# A nanobody against an ArsR family regulator

The site on this ArsR family transcriptional regulator from Faecalicoccus mixes charged and polar side chains, exposed backbone and a small hydrophobic patch. A binder must cover the greasy parts while replacing the hydrogen bonds that the polar groups would otherwise make with water. All structures and outcomes here are computed: plausible predictions, but untested by experiment.

Target sequence: MSKVDNSLQEACKKRIEDLRKDFLSLRTVFLALGDETRQLILLTLLEQEPKELRVNELAQHTYLSRPDVSHHLQILKNAGLLELRKEGTKNYYSIKKETMIFYQMKEMFSKIECTIRDKQNQDQ

Starting nanobody: QVQLVESGGGLVQAGGSLRLSCAASGFTLGIQQVWWYRQAPGKEREWVAAIHMETGATWYADSVKGRFTISRDNAKNTVYLQMNSLKPEDTAVYYCNVYAQDEDGDYDYYWGQGTQVTVSA

The predicted pose of the binder on its target:
């Protein structure tokens, strides 16, 4: 029996526990991103960088009412994905400039890929 | 009122260690995540490490993996950054950042004032 097989099993166990924590930590982000309209809003904001957008501008891009757009923006903001800058009665939205959320997601996906690859190599 | 206070910075020789603290107070709800960032003179601010306060999940930038360790003390609402094997390129002002709810229920980002870390050759 190979020492490599035992070491890989132990590494996979630790990685699964780390992934459990990652999913719990990022749950609100995944819920916020799991909606077609919110994906369109994020894409619109990314396309318009560095320009900040108001609710009426986002409503034009999404063909939704202003209250519906505001609802979606609040969900995205509460997940930590957006910045809101207030100027009197005007609200300007943009992607959170220094967010680490996408890096955290990238690292989680790398752990998933690595785990799948390691298990496939064990079957060979 | 919300406060974040960093401490523990200073001057240290290359290869040395420092422990930074970020003490949080005045938050109505618990802090969800804490990030450490750093900014060297003339450079953009860069992310260093993160910890999720409830789950204990941790993340590190590639440049500090294996040298820095982030930890938490939930009873004190404090996060620590243990910095070992320090290099001159670690010289920067280190900031803690939190994402938390205010008393009105709105989420916002809060930054500390920063603490200077200087690593001499």
């Amino acid at each position: 029996m190979s020492k490599v097989d035992n070491s890989l099993q132990e590494a996979c166990k630790k990685r699964i526990e780390d992934l459990r924590k990652d999913f719990l930590s990022l749950r609100t982000v995944f819920l916020a991103l799991g909606d077609e309209t919110r994906q369109l809003i994020l894409l619109t904001l990314l396309e318009q960088e560095p320009k900040e957008l108001r609710v009426n501008e986002l409503a034009q891009h999404t063909y939704l009412s202003r209250p519906d757009v505001s609802h979606h923006l609040q969900i995205l903001k509460n997940a930590g994905l957006l910045e809101l800058r207030k100027e009197g009665t005007k609200n300007y939205y943009s992607i959170k400039k220094e967010t680490m959320i996408f890096y955290q997601m990238k690292e989680m996906f790398s752990k998933i890929e690595c785990t799948i690859r390691d298990k496939q190599n064990q079957d060979q | 009122q919300v406060q974040l206070v960093e401490s523990g910075g200073g001057l240290v020789q290359a290869g040395g260690s420092l422990r930074l603290s970020c003490a949080a107070s005045g938050f109505t709800l618990g802090i969800q995540q804490v990030w450490w960032y750093r900014q060297a003179p003339g450079k953009e601010r860069e992310w260093v490490a993160a910890i999720h306060m409830e789950t204990g999940a941790t993340w590190y930038a590639d440049s500090v993996k294996g040298r820095f360790t982030i930890s938490r003390d939930n009873a004190k609402n404090t996060v620590y950054l243990q910095m070992n094997s320090l290099k001159p390129e670690d010289t920067a002002v280190y900031y803690c950042n939190v994402y938390a709810q205010d008393e009105d229920g709105d989420y916002d980002y809060y930054w500390g004032q920063g603490t200077q870390v200087t690593v001499s050759a």

Numbering is sequential along each chain, not by an antibody scheme. Every mutation is in the binder, and each mutant is compared with the parent sequence, the best design so far.

At the start, CDR2 lies against the target's helix at Lys21 and Ser25, CDR1 and the framework meet its Glu98 to Gln104 stretch, and CDR3 reaches its Lys77, Asn78, Gly80 and Lys96.

## CDR3 and the target's Gly80 loop

The first mutant combines Thr55 to Pro, Tyr107 to Ser and Tyr109 to Leu, and is predicted to bind far worse. In the parent, Thr55 hydrogen-bonds to the target's Ser25, Tyr107 rests on its Asn78, and Tyr109 covers its Gly80 and Lys96 while bonding to the Gly80 backbone. The mutant has no reliable placement on the target, and the loss cannot be assigned to any one mutation.

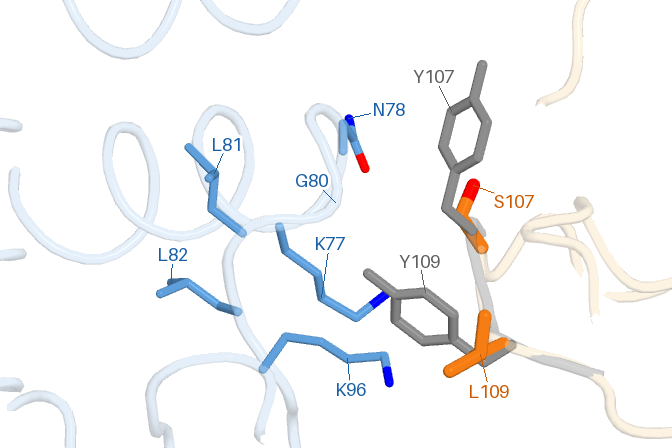
Tyr109 to Leu and Tyr107 to Ser, overlaid on the parent's pose near target Asn78, Gly80 and Lys96, with old side chains gray, new ones orange and target residues blue. Each close-up shows one of several predicted models, with close polar atoms joined by dashes; only those that persist from model to model count as bonds in the text.

With Tyr109 to Trp alone, predicted affinity is much higher. Tryptophan keeps the hydrogen bond to the target's Gly80 backbone and the packing against Gly80 and Lys96. Glycine leaves the backbone exposed and lysine has a long hydrocarbon stem, so a broader ring plausibly covers both more fully. Elsewhere, binder Trp35 gains contact with target Thr99 and Ile101, while binder Tyr60 loses a backbone bond to target Tyr103. Trp109 is carried forward.

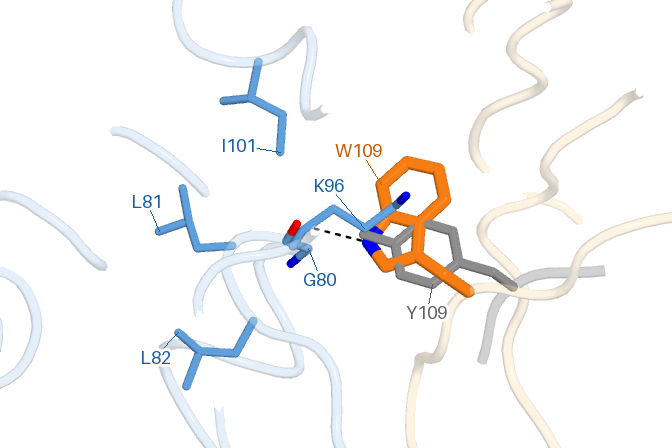
Tyr109 to Trp beside target Gly80, Leu82 and Lys96.

Tyr99 to Leu, Asp106 to Trp and Trp109 to Tyr together give a mutant that is far inferior by the score. It gives up the indole at 109, removes Tyr99's hydrogen bonds to the target backbone at Lys77, Asn78 and Gly80, and adds bulk where Asp106 only grazes target Gln74 and Lys77. No dependable complex emerges, so the three effects cannot be separated.

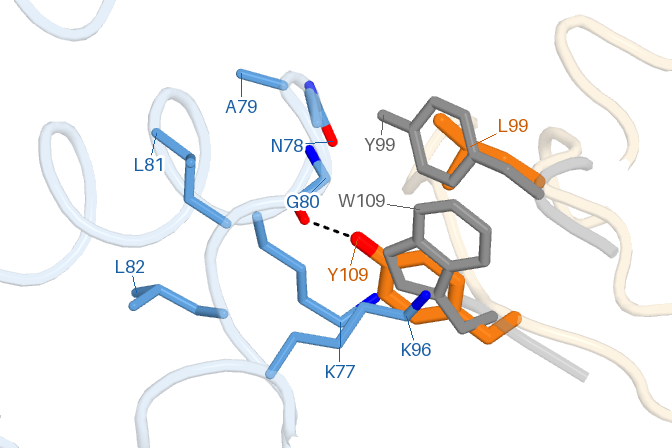
Trp109 to Tyr and Tyr99 to Leu near target Lys77, Asn78, Gly80 and Lys96.

## CDR1 and the patch around the target's Met100

Changing Trp35 to Met lowers predicted affinity. This CDR1 tryptophan spans the target's Thr99, Met100 and Ile101, whereas methionine reaches only Met100. Binder Tyr99 and Trp109 also lose their bonds to the target's Gly80 backbone. Hydrophobicity alone seems insufficient here without the breadth of the ring.

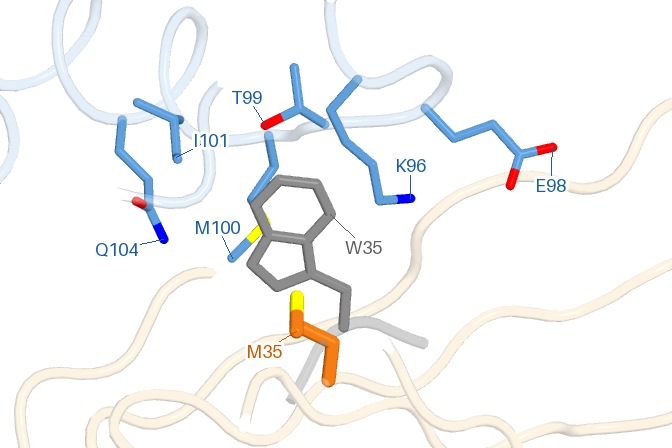
Trp35 to Met facing target Thr99, Met100 and Ile101.

A mutant carrying Trp35 to Thr, Asn97 to Trp and Tyr107 to Gln is predicted to bind much worse. Thr35 touches only Met100 of the target's patch. In CDR3, Trp97 lies against target Lys96 and Thr99 but gives up asparagine's hydrogen bond to Lys96, and Gln107 loses the backbone bond to target Lys77. The new ring apparently cannot make up for the combined losses.

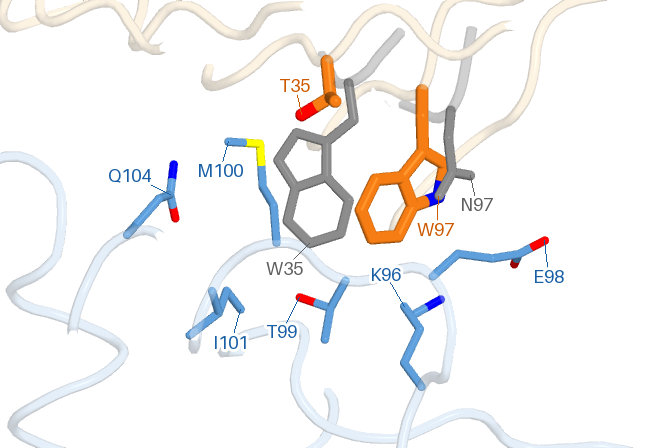
Trp35 to Thr and Asn97 to Trp near target Lys96, Thr99 and Met100.

## The flanking helices, CDR2 and CDR3

Tyr107 to Phe leaves predicted affinity about the same. Both residues bond to the target's Lys77 through their backbone, so the tyrosine hydroxyl appears dispensable. The parent keeps Tyr107.

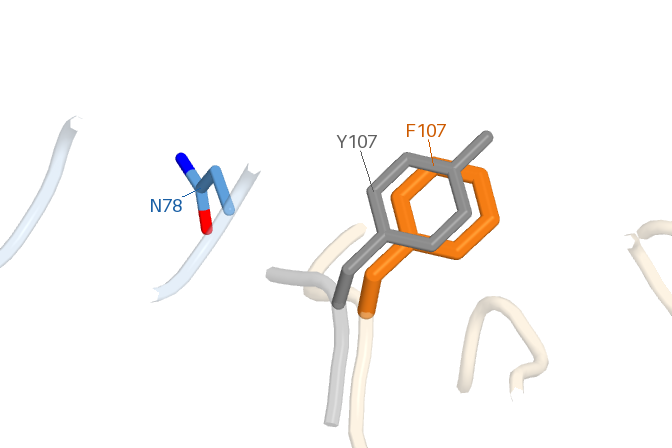
Tyr107 to Phe beside target Asn78.

The combination of Thr28 to Ile, Thr55 to Ser and Asp108 to Asn is superior by the score. Position 28, in CDR1, has no lasting target contact in either form. Ser55 preserves the hydrogen bond to target Ser25, and its packing shifts from Leu24 and Ser25 to Lys21 and Leu24. Asn108 hydrogen-bonds to target Lys77, which the aspartate only brushes, and binder Ala57 gains contact with target Lys21. No mutation can be credited individually, and all three join the parent sequence.

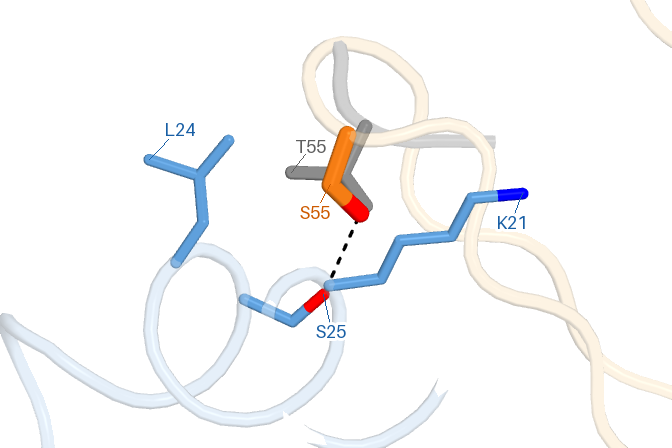
Thr55 to Ser against target Lys21, Leu24 and Ser25.

Predicted affinity falls steeply with Trp35 to Tyr, His52 to Glu and Ser55 to Leu. Tyr35 gains a hydrogen bond to target Gln104 but leaves Thr99 and Ile101. Glu52 adds a bond to target Ser25, where histidine only packs, while Leu55 has no hydroxyl to keep its own bond to that serine. New hydrogen bonds evidently do not guarantee a better design.

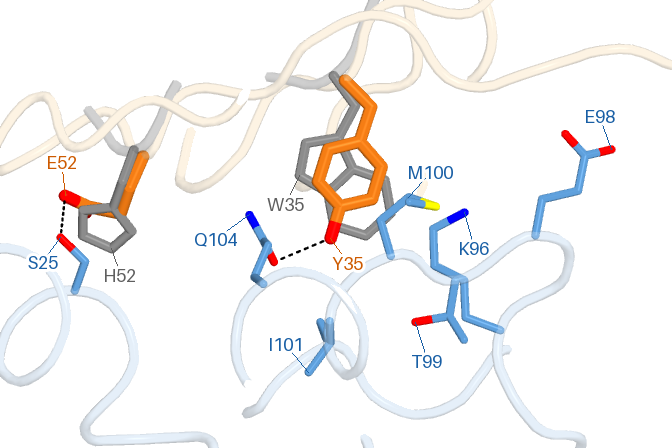
Trp35 to Tyr and His52 to Glu near target Ser25, Met100 and Gln104.

The Asp106 to Pro mutant is far inferior by the score. Asp106 has only glancing contact with target Gln74 and Lys77, which does not explain why the mutant finds no convincing pose. Proline restricts the backbone and removes its NH, so it may distort CDR3.

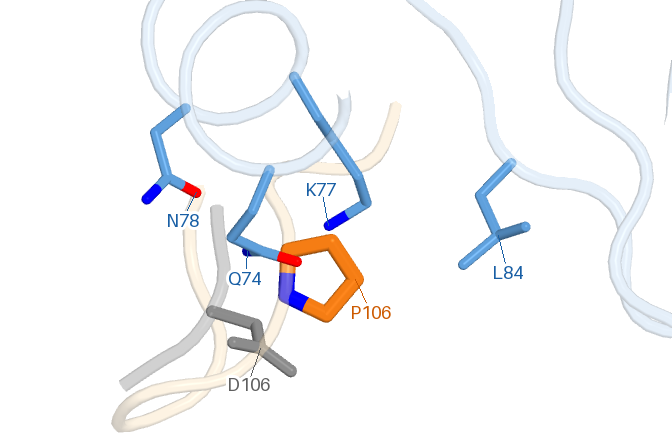
Asp106 to Pro, overlaid on the parent's pose near target Gln74, Lys77 and Asn78.

Ala57 to Met is also predicted to bind far worse. The CDR2 alanine sits against the target's Lys21, and with methionine the binder can no longer be placed with confidence. There is probably little room for a long side chain against this helix.

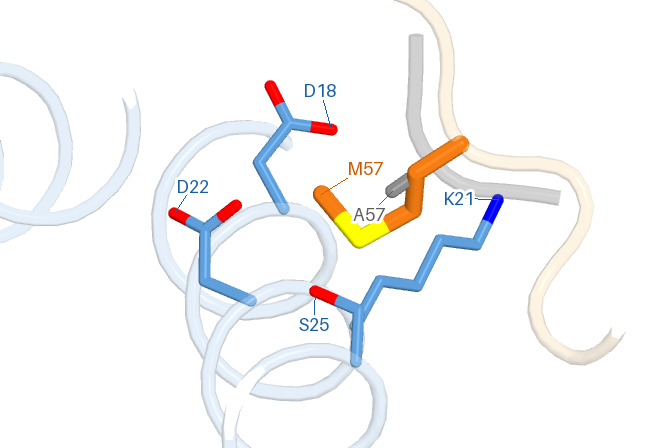
Ala57 to Met near target Asp18, Lys21, Asp22 and Ser25.

## Around the target's Asn78

Tyr99 to Leu, this time alone, is predicted to bind better. Leucine gives up the hydrogen bonds to the target backbone at Lys77, Asn78 and Gly80 but still packs against Gly80, and binder Tyr107 gains a backbone bond to Asn78. The smaller side chain may let CDR3 settle more comfortably. This suggests that Leu99 was not by itself responsible for the earlier triple mutant's result. It enters the parent sequence.

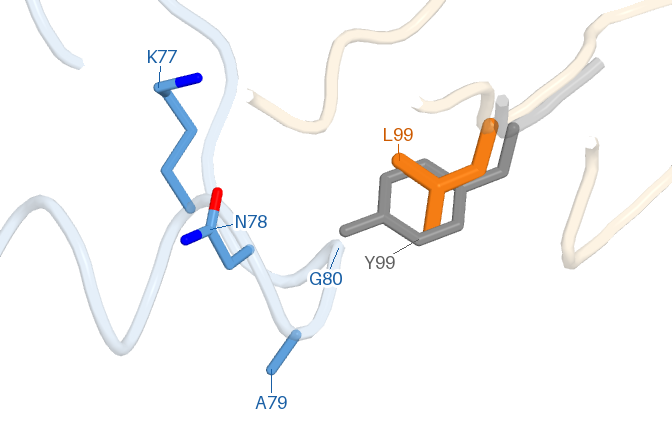
Tyr99 to Leu beside target Lys77, Asn78, Ala79 and Gly80.

Gly105 to Thr makes no clear difference to predicted affinity. Glycine has no steady partner, whereas the threonine's backbone bonds to target Gln74 and Asn78, and binder Asp106 forms a salt bridge with target Lys77. Such exposed interactions may do little more than replace water. The mutation is not kept.

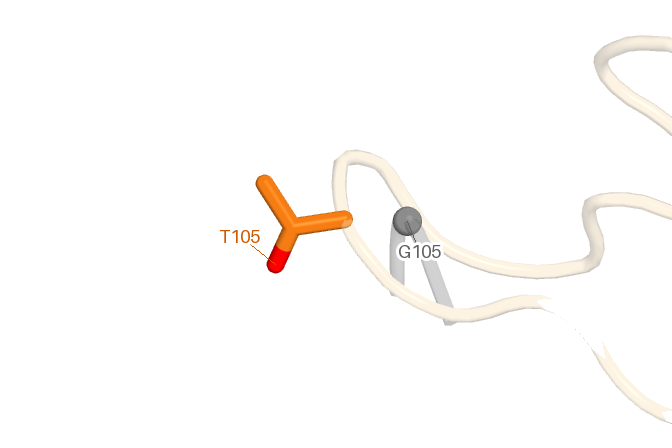
Gly105 to Thr, with no target residue near enough to be drawn.

Glu103 to Asp, Asp104 to Glu and Gly105 to Thr together are level with the parent by the score. Neither acidic CDR3 position holds a target contact before or after. Thr105 makes the same backbone bonds as before, and binder Asp106 trades a hydrogen bond to target Gln74 for the Lys77 salt bridge. The parent is unchanged.

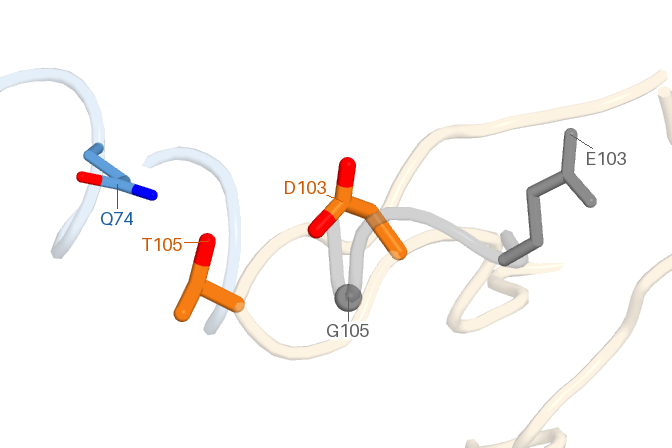
Gly105 to Thr and Glu103 to Asp near target Gln74.

## Between the target's Ala79 and Lys96

For Gln33 to Thr, Trp35 to Tyr and Trp109 to Asp, predicted affinity is much lower. CDR1 position 33 is marginal to the interface in both forms. Tyr35 retains only target Met100, losing Lys96, Thr99 and Ile101. Asp109 forms a salt bridge with target Lys96 but abandons Gly80, and the charge pair does not offset the combined losses.

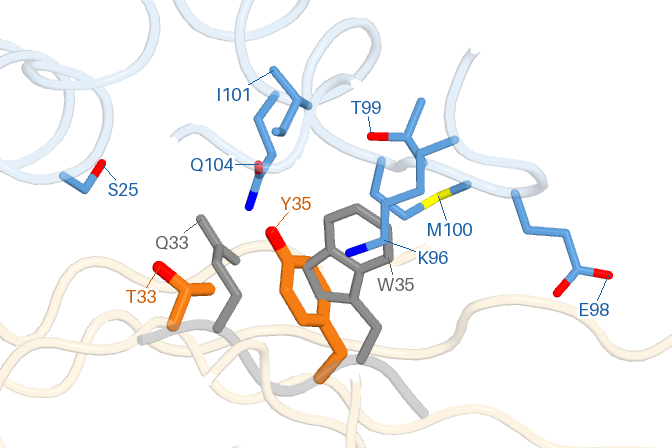
Trp35 to Tyr and Gln33 to Thr near target Ser25, Met100 and Gln104.

Asn97 to Phe is far inferior by the score. The ring packs against target Lys96 and Glu98 but cannot accept the lysine's hydrogen bond, and binder Trp35 and Tyr37 lose their packing on those same residues. As with Trp97, a bulky ring seems to suit this charged spot poorly.

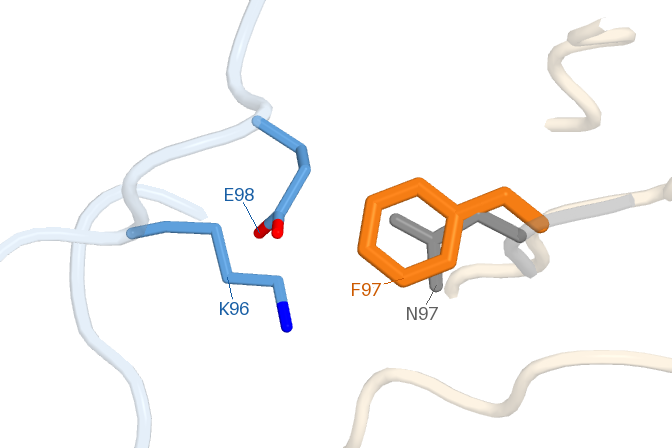
Asn97 to Phe beside target Lys96 and Glu98.

With Gln32 to Asn, the binder is predicted to bind about as well as the parent. The CDR1 glutamine skims target Asn78 and Ala79, and the shorter amide loses that touch at no evident cost. Gln32 stays.

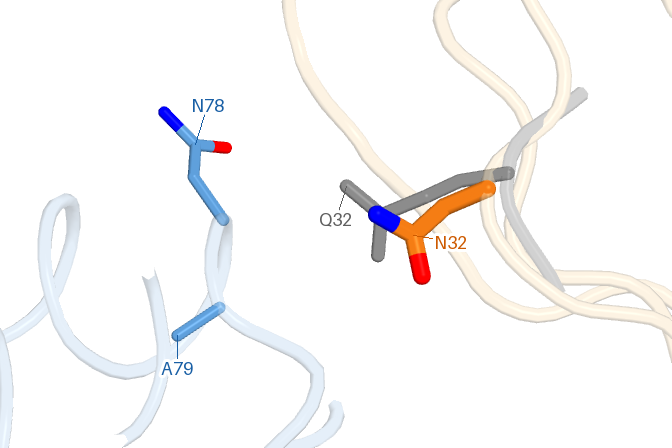
Gln32 to Asn near target Asn78 and Ala79.

Trp109 to His is predicted to bind far worse. Histidine keeps the bond to the target's Gly80 backbone and the contact with Lys96, but no longer packs on Gly80. Binder Trp35 also loses target Lys96 and Thr99. Ring area therefore seems to matter beyond the hydrogen bond.

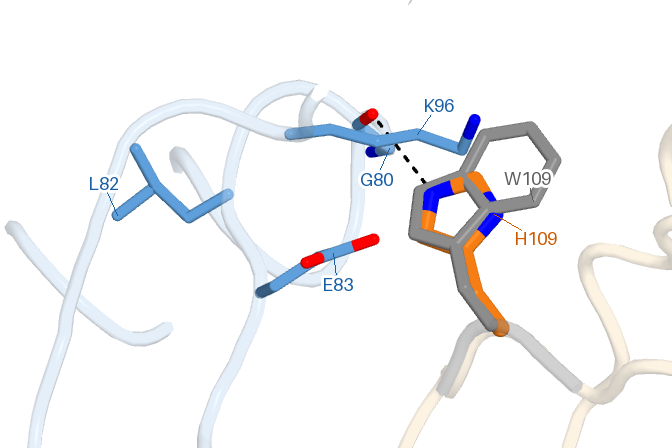
Trp109 to His beside target Gly80, Leu82 and Lys96.

## The whole interface

The best design carries Thr28 to Ile, Thr55 to Ser, Tyr99 to Leu, Asp108 to Asn and Tyr109 to Trp. It is far superior to the start by the score, and its interface is predicted with confidence.

Final nanobody: QVQLVESGGGLVQAGGSLRLSCAASGFILGIQQVWWYRQAPGKEREWVAAIHMESGATWYADSVKGRFTISRDNAKNTVYLQMNSLKPEDTAVYYCNVLAQDEDGDYNWYWGQGTQVTVSA

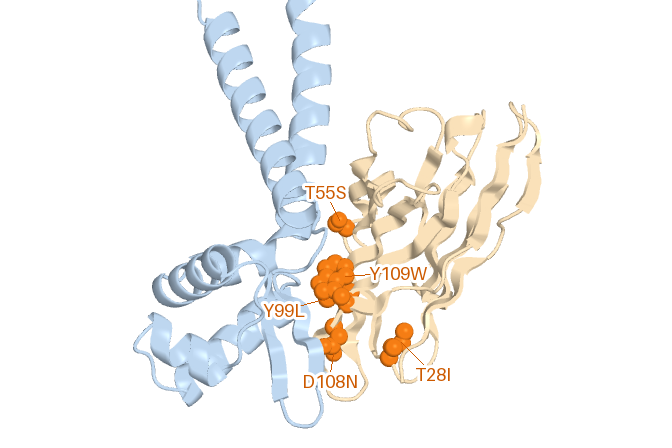
The final complex, with the target pale blue, the binder pale orange and side chains that differ from the start as orange spheres.

The predictions favor two binder tryptophans: Trp35 across the target's Lys96, Thr99, Met100 and Ile101, and Trp109 over its Gly80 and Lys96. They also favor a small hydrogen-bond acceptor at binder position 97 facing target Lys96, and leucine at 99 against target Gly80. In CDR2, the preferred design has a small hydroxyl side chain at 55 for target Ser25 and alanine at 57 against target Lys21. Framework Tyr37, Arg45 and Trp111 engage target Glu98, and Trp47 covers target Met100 and Tyr103, though none of these was varied.

Binder positions 32 and 103 to 105 tolerate the modest changes tried, and 107 accepts tyrosine or phenylalanine. The predictions argue against shrinking either tryptophan, adding bulk at 57 or 97, or placing proline at 106.